# Fitting an antibody to an ArsR-family regulator

A surface that mixes hydrophobic side chains with charged and polar ones poses a double problem: a binder must cover the greasy parts closely without stranding polar groups away from water. Here that surface belongs to an ArsR-family transcription regulator from Lactobacillaceae, and the binder is an antibody Fv. All structures and outcomes below come from computation, and no affinity has been measured.

Target sequence: MENEMDHEMIVKRLAELMPPTDELSRITAIFKALGDPTRARIIYALAVSKLSVGELATGLALTQSNVSHQLTVLKQLKLVVGTRNGRNVHYQLADKHIISIFQQVAAHAEEADN

Starting antibody: VH: DVQLQESGPSLVKPSQTLSLTCSVTGDSISMFQWSWIRKFPGNRLEYMGFVNALGTPSYNPSLKSRISITRDTSKNQYYLDLNSVTTEDTATYYCANGLLDYWGQGTLVTVSA VL: DIVLTQSPATLSVTPGNSVSLSCRASQSVGQLVHWYQQKSHESPRLLIKYVKFLDSGIPSRFSGSGSGTDFTLSINSVETEDFGMYFCQQVFQRHSTFGGGTKLEIK

Predicted complex (target, then binder):
Amino acid sequence: MENEMDHEMIVKRLAELMPPTDELSRITAIFKALGDPTRARIIYALAVSKLSVGELATGLALTQSNVSHQLTVLKQLKLVVGTRNGRNVHYQLADKHIISIFQQVAAHAEEADN
Amino acid sequence: DVQLQESGPSLVKPSQTLSLTCSVTGDSISMFQWSWIRKFPGNRLEYMGFVNALGTPSYNPSLKSRISITRDTSKNQYYLDLNSVTTEDTATYYCANGLLDYWGQGTLVTVSA
Amino acid sequence: DIVLTQSPATLSVTPGNSVSLSCRASQSVGQLVHWYQQKSHESPRLLIKYVKFLDSGIPSRFSGSGSGTDFTLSINSVETEDFGMYFCQQVFQRHSTFGGGTKLEIK
């Protein structure tokens, strides 16, 4: 009797601690976007300076159409913001926490190699 | 537009710590990477190191035992400390952004007894 | 460290003539080379990124070429405002290195 109530209360507490389904979907979409090598390189470049599509393409040895496409994906997820400066749009990270994610993953990968 | 300005002493004695401040306007330093470079007499440039957007520094290995680069995002400033200086550290010190397309004016620091 | 050797150390030129400045790397750096100009009592100014891409506001008389270990900065029809020091930089390494510079002076 007490065991059944304790179990039911524990299950309810776990459900209360879970993020809402739409929040979980946003989180997983961000991780999927960050898992792409080209998007990862763009994110690292934008952690150095604000950059246009042309500058990213030149610096990363990518086509402008590829960079533009990847920036559209990142912008839809609100990971980057673009601001118009004359004829060009310059991009920057919306939040530097993205770089922290890569640093934590890199640190974890080194520990696992032991 | 980003503007950078170095400040600090122009004269430092051997064995002391050289400490410089870079004040940044036009951008938040917390979002980007920031560099220190020096130019020796005779026009040789040396890249000293940087602090990244997370506040993590990375140093030229030739200086690693003596250099510290830190920042204060609330003041929008970042700093250079170079320990145990000798007369060979006499140089013009520049702060610059991560891509080195914006530079401060430079400040001459002389190490002399 | 990757050593960049610039030559000549000094280049004397009459305004209106064209010049080429050499930068040679001790190992391949691909196309990861930048060029800077520094005039007397000024800070370095970025001219060219990644061998050949002019920075904003740089006159078209400046151009760059090369790959691997051999790089060239060319100035077509030198103007009096172009005299000063020129430095190459490799950005292949995390802590990049600069060449020793070429002084461009009036003949």
């Amino acid at each position: 009797m007490e065991n059944e109530m304790d179990h039911e209360m524990i299950v309810k507490r776990l459900a209360e601690l879970m993020p809402p389904t739409d929040e979980l979907s946003r989180i997983t979409a961000i991780f999927k976007a960050l898992g792409d090598p080209t998007r990862a390189r763009i994110i690292y470049a934008l952690a150095v300076s604000k950059l246009s599509v042309g500058e990213l393409a030149t610096g990363l040895a990518l086509t402008q159409s590829n960079v533009s496409h990847q920036l559209t994906v990142l912008k839809q997820l609100k990971l980057v913001v673009g601001t118009r400066n004359g004829r060009n749009v310059h991009y920057q990270l919306a939040d530097k926490h993205i770089i922290s994610i890569f640093q934590q993953v890199a640190a974890h990968a080194e520990e696992a190699d032991n | 537009d980003v503007q950078l300005q170095e400040s600090g002493p122009s004269l430092v004695k051997p064995s002391q710590t050289l400490s410089l401040t870079c004040s940044v306007t036009g951008d938040s330093i917390s979002m980007f990477q920031w560099s220190w470079i020096r130019k020796f007499p005779g026009n040789r440039l040396e890249y000293m190191g940087f602090v990244n957007a997370l506040g993590t520094p990375s140093y030229n290995p030739s200086l690693k035992s003596r250099i510290s680069i830190t920042r204060d995002t609330s003041k929008n400033q970042y700093y250079l400390d170079l320990n145990s200086v000798t007369t060979e550290d006499t140089a013009t010190y520049y702060c610059a952004n991560g891509l080195l397309d914006y530079w401060g004016q430079g400040t001459l620091v002389t190490v002399s007894a | 460290d990757i050593v960049l050797t610039q030559s000549p150390a000094t280049l004397s030129v009459t305004p209106g003539n064209s010049v080429s400045l050499s930068c040679r790397a001790s190992q391949s750096v691909g196309q990861l080379v930048h060029w800077y100009q520094q005039k007397s009592h000024e800070s370095p100014r970025l001219l060219i990124k990644y061998v050949k891409f002019l920075d904003s506001g740089i006159p078209s008389r400046f151009s760059g070429s090369g790959s691997g270990t051999d790089f060239t900065l060319s100035i077509n029809s030198v103007e009096t405002e172009d005299f000063g020091m020129y430095f190459c930089q490799q950005v292949f390494q995390r802590h990049s290195t600069f060449g020793g510079g070429t002084k461009l002076e009036i003949k």

Numbering runs sequentially along each chain, without an antibody numbering scheme. Antibody residues are marked heavy or light.

At the start, heavy F32 and Q33 meet the target around V48, where a helix gives way to a loop, and heavy D27 pairs with target K50. Heavy L54 rests on a second helix, while the light chain covers a third at target E55, T58 and G59. Each round modifies the current lead, initially this antibody, and is judged against it.

## The heavy-chain loops and the target's helices

Round 1 makes the swap heavy P57L in CDR-H2, where the proline has no steady contact with the target. The ranking is essentially unchanged. Leucine makes no lasting contact either, and the swap is not kept.

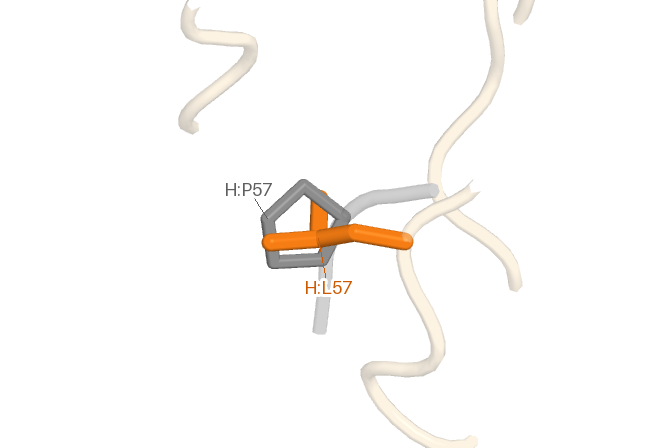
Heavy P57L, with the old side chain gray and the new one orange; target residues, blue in these close-ups, are too distant to appear here. Here and below, any dashes link polar atoms that lie close in one sampled model; the text goes by what most predictions agree on, which may be fewer bonds.

Round 2 combines heavy L54R/G98S. The leucine lies against target K96, I99 and Q103, and the glycine, in CDR-H3, grazes target V48. The pair underperforms badly in silico and is dropped. No reliable pose emerges. An arginine beside a target lysine and isoleucine is a plausible cause, but the two swaps cannot be separated.

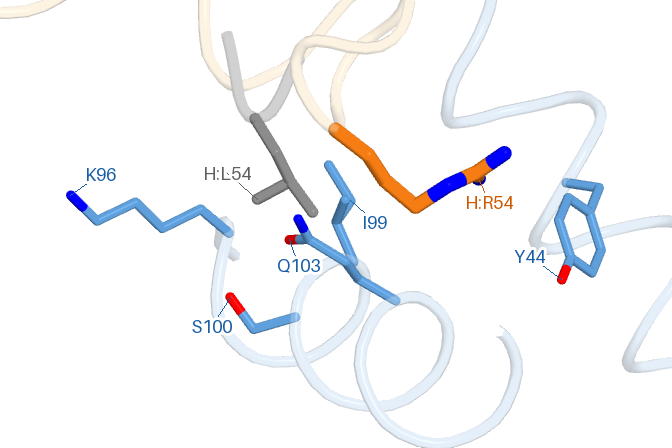
Heavy L54R near target Y44, K96, I99, S100 and Q103.

Round 3 tries heavy F32W in CDR-H1, enlarging a ring that touches target V48, S49, K50 and Q92. The variant ranks about level, so the lead stands. Tryptophan holds all of these but Q92. Heavy D27 loses its salt bridge and heavy Q33 its backbone hydrogen bond, while packing appears at target I99, G59 and E55, so the changes may cancel.

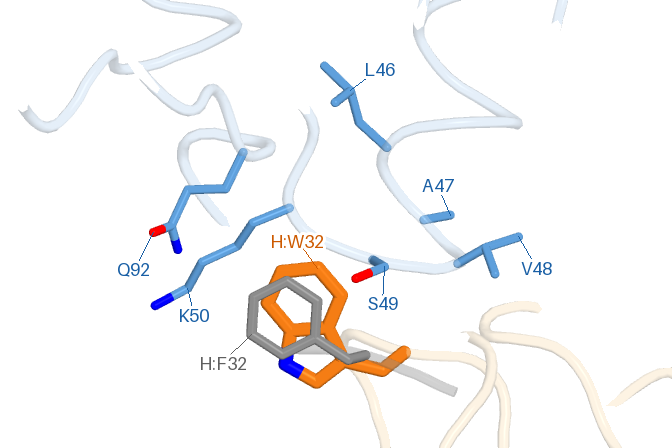
Heavy F32W among target L46, A47, V48, S49, K50 and Q92.

Round 4 introduces heavy L54F, replacing the leucine on target K96, I99 and Q103. The result is a better predicted binder, which becomes the current lead. The ring leaves K96, keeps I99 and Q103, and reaches target Y44 and F102, while its backbone hydrogen-bonds to Q103. Heavy A53 settles on target A47 and I99, and heavy R71 no longer sits near the like-charged K96. A flat, nonpolar ring probably fills this partly aromatic patch more fully than leucine.

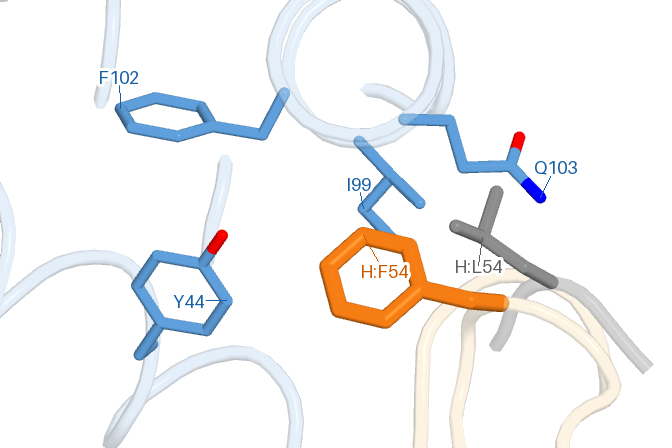
Heavy L54F with target Y44, I99, F102 and Q103.

## Around target A47 and the adjoining strand

Round 5 tests heavy Q33I. The glutamine packs against target V48 and forms backbone-to-backbone hydrogen bonds with A47 and V48. The variant ranks far lower and is set aside. It has no dependable pose. Although isoleucine has the same backbone groups, its branch close to the main chain may disturb their alignment.

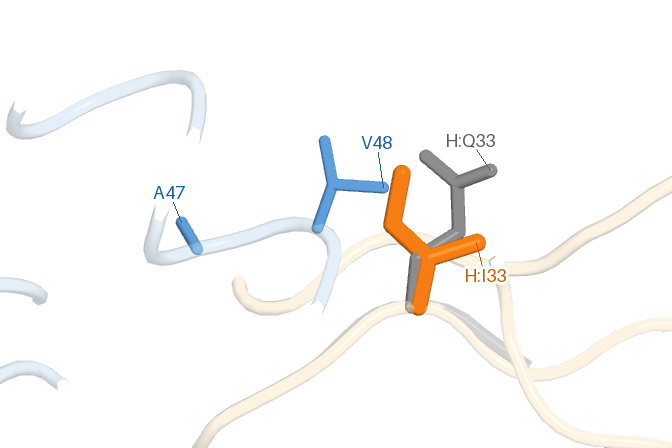
Heavy Q33I beside target A47 and V48.

In round 6, heavy A53K replaces the methyl group resting on target A47 and I99. A large predicted loss follows, and alanine stays. The complex cannot be modelled with confidence, which suggests that this nonpolar spot has too little room for a long, charged side chain.

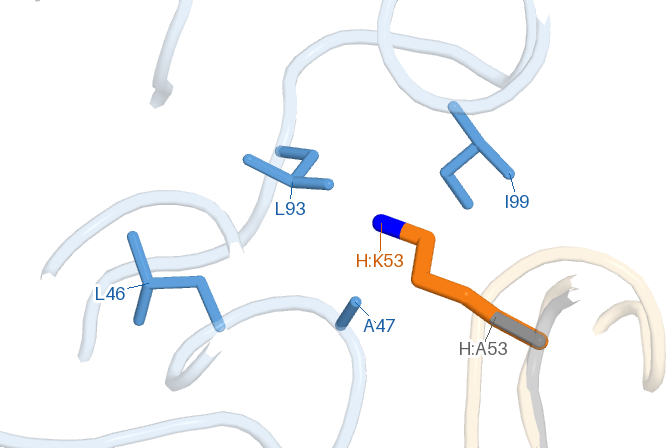
Heavy A53K with target L46, A47, L93 and I99.

Round 7 turns to heavy M31I, where methionine lies along target L93, D95 and K96. This variant is predicted to bind much more weakly and is discarded. Isoleucine retains K96 and picks up I99 but loses L93 and D95. The unbranched, flexible methionine probably reaches toward the strand at L93 in a way that isoleucine cannot.

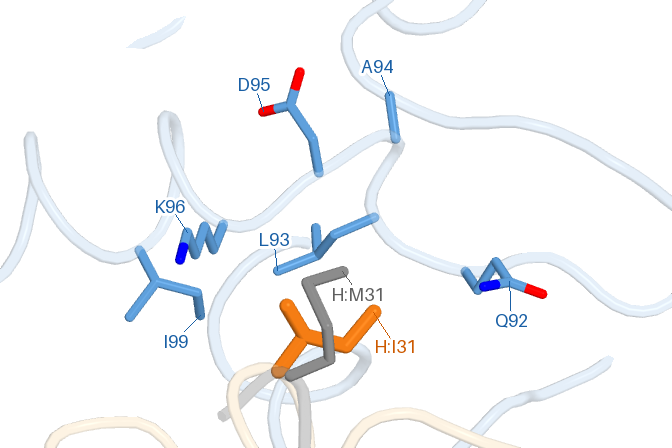
Heavy M31I near target Q92, L93, A94, D95, K96 and I99.

## The S49 loop and the neighboring helical patch

Round 8 joins heavy F32R/L99W/D101S. The phenylalanine covers target V48 through K50 and Q92, the leucine touches target S49 and L51, and the aspartate brushes S49. The combination is a far poorer predicted binder and is not retained. No credible pose is found. Positive charge near target K50 or extra bulk against the loop could be responsible.

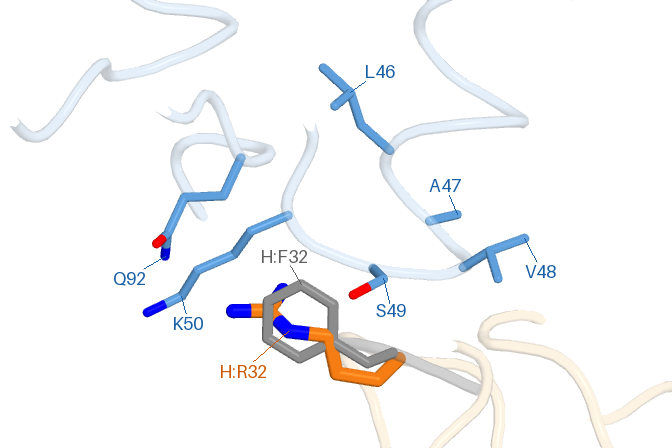
Heavy F32R among target L46, A47, V48, S49, K50 and Q92.

Round 9 alters two of the same loop-facing residues with heavy F32Y/L99P. It ranks lower, leaving the lead in place. Tyrosine no longer packs against target Q92, proline keeps S49 but loses L51, and light K49 stops packing on target E55. Proline may distort CDR-H3, though neither swap is tested alone.

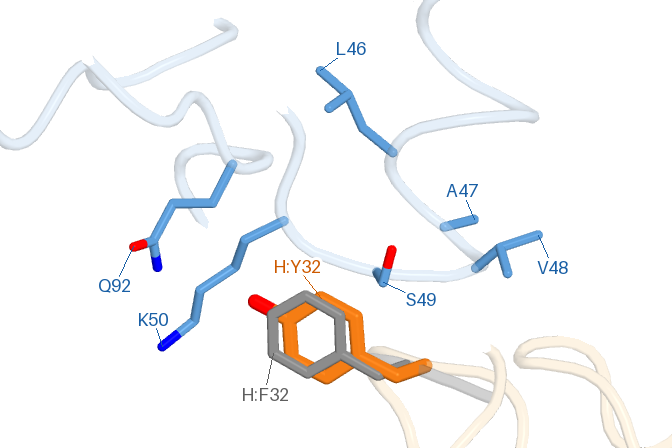
Heavy F32Y with target L46, A47, V48, S49, K50 and Q92.

Round 10 puts heavy A53Y at the alanine facing target A47 and I99. It underperforms by a wide margin in silico and is abandoned. As with lysine, no trustworthy pose results. Since two chemically different large residues fare alike, size is the likely limit.

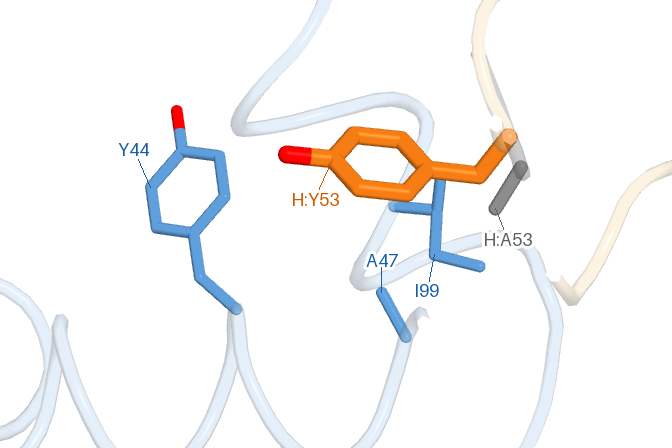
Heavy A53Y beside target Y44, A47 and I99.

Round 11 examines heavy F32H, changing the ring that spans target V48, S49, K50 and Q92. The predicted loss is large, and phenylalanine remains. Histidine holds only V48. The heavy D27 salt bridge, the heavy Q33 hydrogen bond to V48 and the heavy A53 contact with A47 also disappear. Tryptophan gives up the same salt bridge and hydrogen bond without a net penalty, so the smaller, more polar ring's poor coverage of the loop is the likelier explanation.

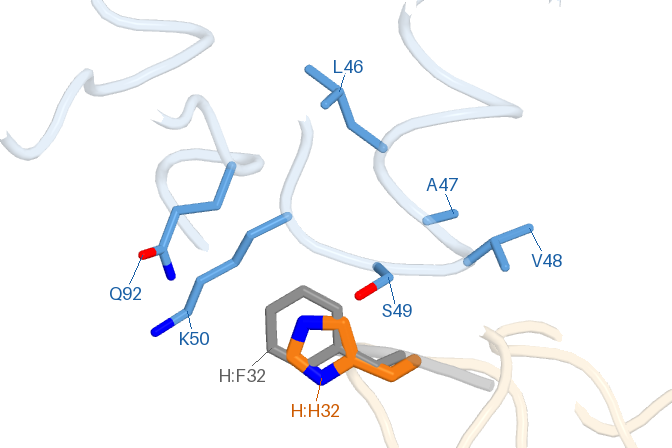
Heavy F32H among target L46, A47, V48, S49, K50 and Q92.

Round 12 adds a hydroxyl, through heavy F54Y, to the ring on target Y44, I99, F102 and Q103. The variant is a poorer predicted binder and is not adopted. Tyrosine preserves the backbone hydrogen bond and most of the packing but loses F102. Its polar tip may be unwelcome at the nonpolar end of this patch.

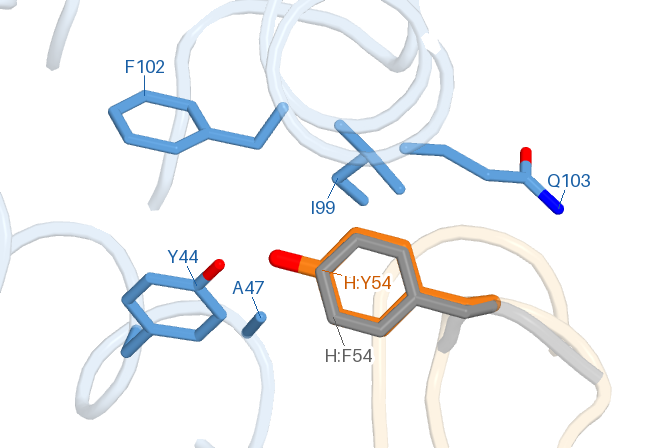
Heavy F54Y with target Y44, A47, I99, F102 and Q103.

## CDR-H3 and the flanks of the interface

Round 13 combines heavy G98R/L99E with light Q31N. Beforehand, the glycine skims target V48, the leucine meets target S49 and L51, and the glutamine just reaches target T58. The set ranks much lower and is dropped. Its pose is too uncertain to interpret, although arginine may simply be too large for a space that held glycine.

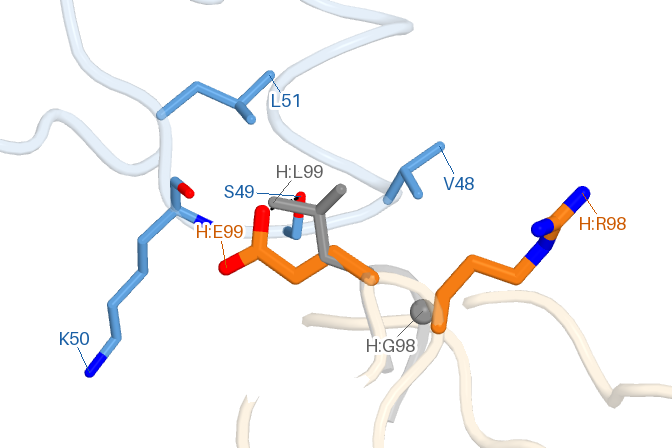
Heavy L99E/G98R near target V48, S49, K50 and L51.

Round 14 tries heavy F32Y/G98A/L99E, all at residues facing the stretch from target V48 to L51. It underperforms in silico, and the lead is unchanged. Alanine packs against V48, glutamate keeps the leucine's contacts and hydrogen-bonds to S49, and tyrosine again lacks the Q92 contact. These contacts do not readily explain the loss, though shielding a carboxylate from water could cost more than a hydrogen bond repays.

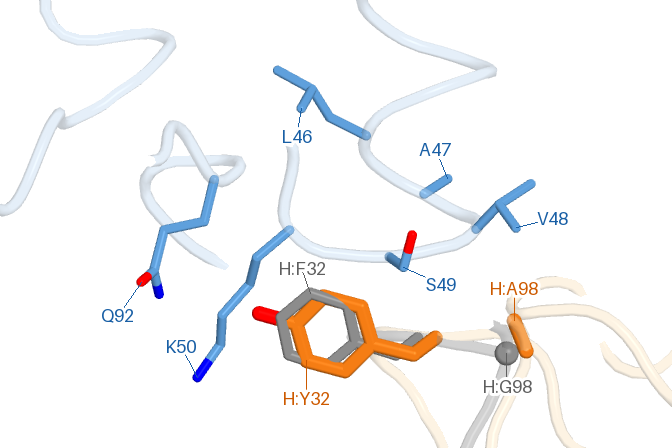
Heavy F32Y/G98A with target L46, A47, V48, S49, K50 and Q92.

Round 15 brings together heavy S28D/F32Y/D101E. The serine has no stable partner, the phenylalanine covers target V48 through K50 and Q92, and the aspartate only grazes target S49. The trio outperforms the current lead in silico and replaces it. Heavy D28 forms a salt bridge with target K96, heavy E101 hydrogen-bonds to S49, and tyrosine holds V48 through K50, while heavy A53 loses target A47. The new charge pair is an attractive explanation, but no swap is isolated. Tyrosine has now appeared in both higher- and lower-ranking combinations, so its own effect is unresolved.

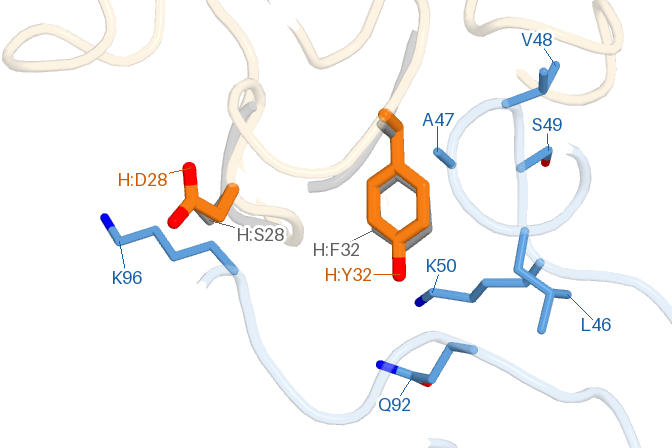
Heavy F32Y/S28D with target L46, A47, V48, S49, K50, Q92 and K96.

Round 16 pairs heavy L99I with light Y50F. The leucine touches target S49 and L51, and the tyrosine, in CDR-L2, lies across target E55, T58 and G59. The pair brings a predicted gain and is carried forward. Isoleucine contacts only S49, phenylalanine keeps the tyrosine's partners, light Q31 now packs on T58, and heavy E101 loses its hydrogen bond. Removing the hydroxyl may make the ring cheaper to bury, but the contacts do not settle which swap helps.

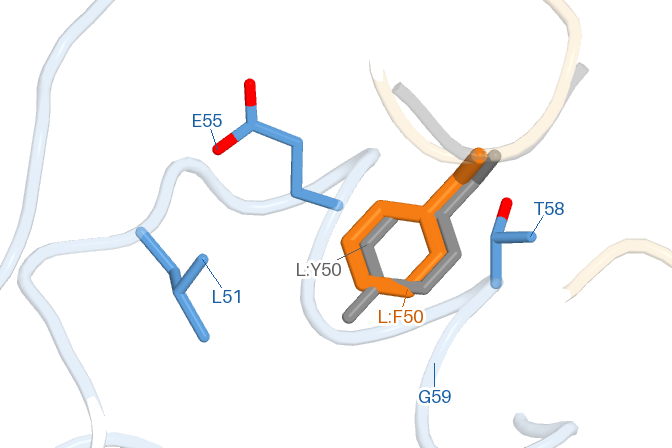
Light Y50F beside target L51, E55, T58 and G59.

## What the site asks of a binder

The best design carries heavy S28D/F32Y/L54F/L99I/D101E and light Y50F. It ranks far higher than the starting antibody, and its interface is predicted with confidence.

Final antibody: VH: DVQLQESGPSLVKPSQTLSLTCSVTGDDISMYQWSWIRKFPGNRLEYMGFVNAFGTPSYNPSLKSRISITRDTSKNQYYLDLNSVTTEDTATYYCANGILEYWGQGTLVTVSA VL: DIVLTQSPATLSVTPGNSVSLSCRASQSVGQLVHWYQQKSHESPRLLIKFVKFLDSGIPSRFSGSGSGTDFTLSINSVETEDFGMYFCQQVFQRHSTFGGGTKLEIK

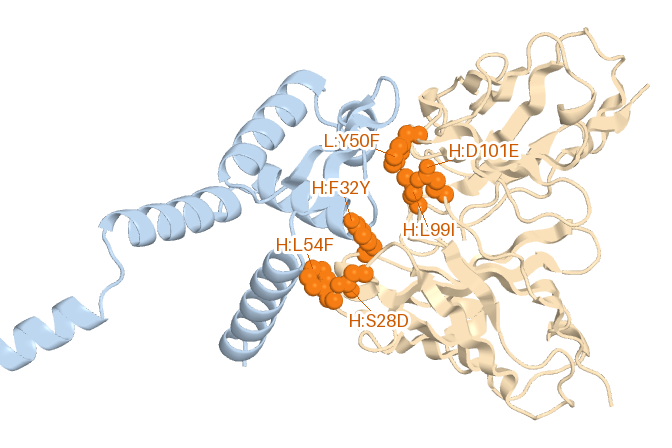
The whole final complex, with the target pale blue, the binder pale orange and the side chains that differ from the start as orange spheres.

The predictions favor phenylalanine at heavy 54, against target Y44, I99, F102 and Q103, which is the only gain traced to a single swap. Next to it they favor a small residue at heavy 53. Along the V48 to K50 stretch, they favor a substantial aromatic ring at heavy 32, where tyrosine also hydrogen-bonds to target Q92 in the final model. They also favor keeping glutamine at heavy 33, with its backbone pairing, and methionine at heavy 31, reaching target L93.

Support for the remaining features is less direct. In the best model, heavy D27 and D28 pair with target K50 and K96, light K49 pairs with target E55, an aliphatic residue at heavy 99 meets target S49, and light F50 and F53 cover the helix around E55.

The predictions argue against bulk at heavy 53, isoleucine at heavy 31 or 33, histidine at heavy 32 and a ring hydroxyl at heavy 54. Arginine at heavy 32, 54 or 98 is also best avoided, although that evidence comes only from combined swaps.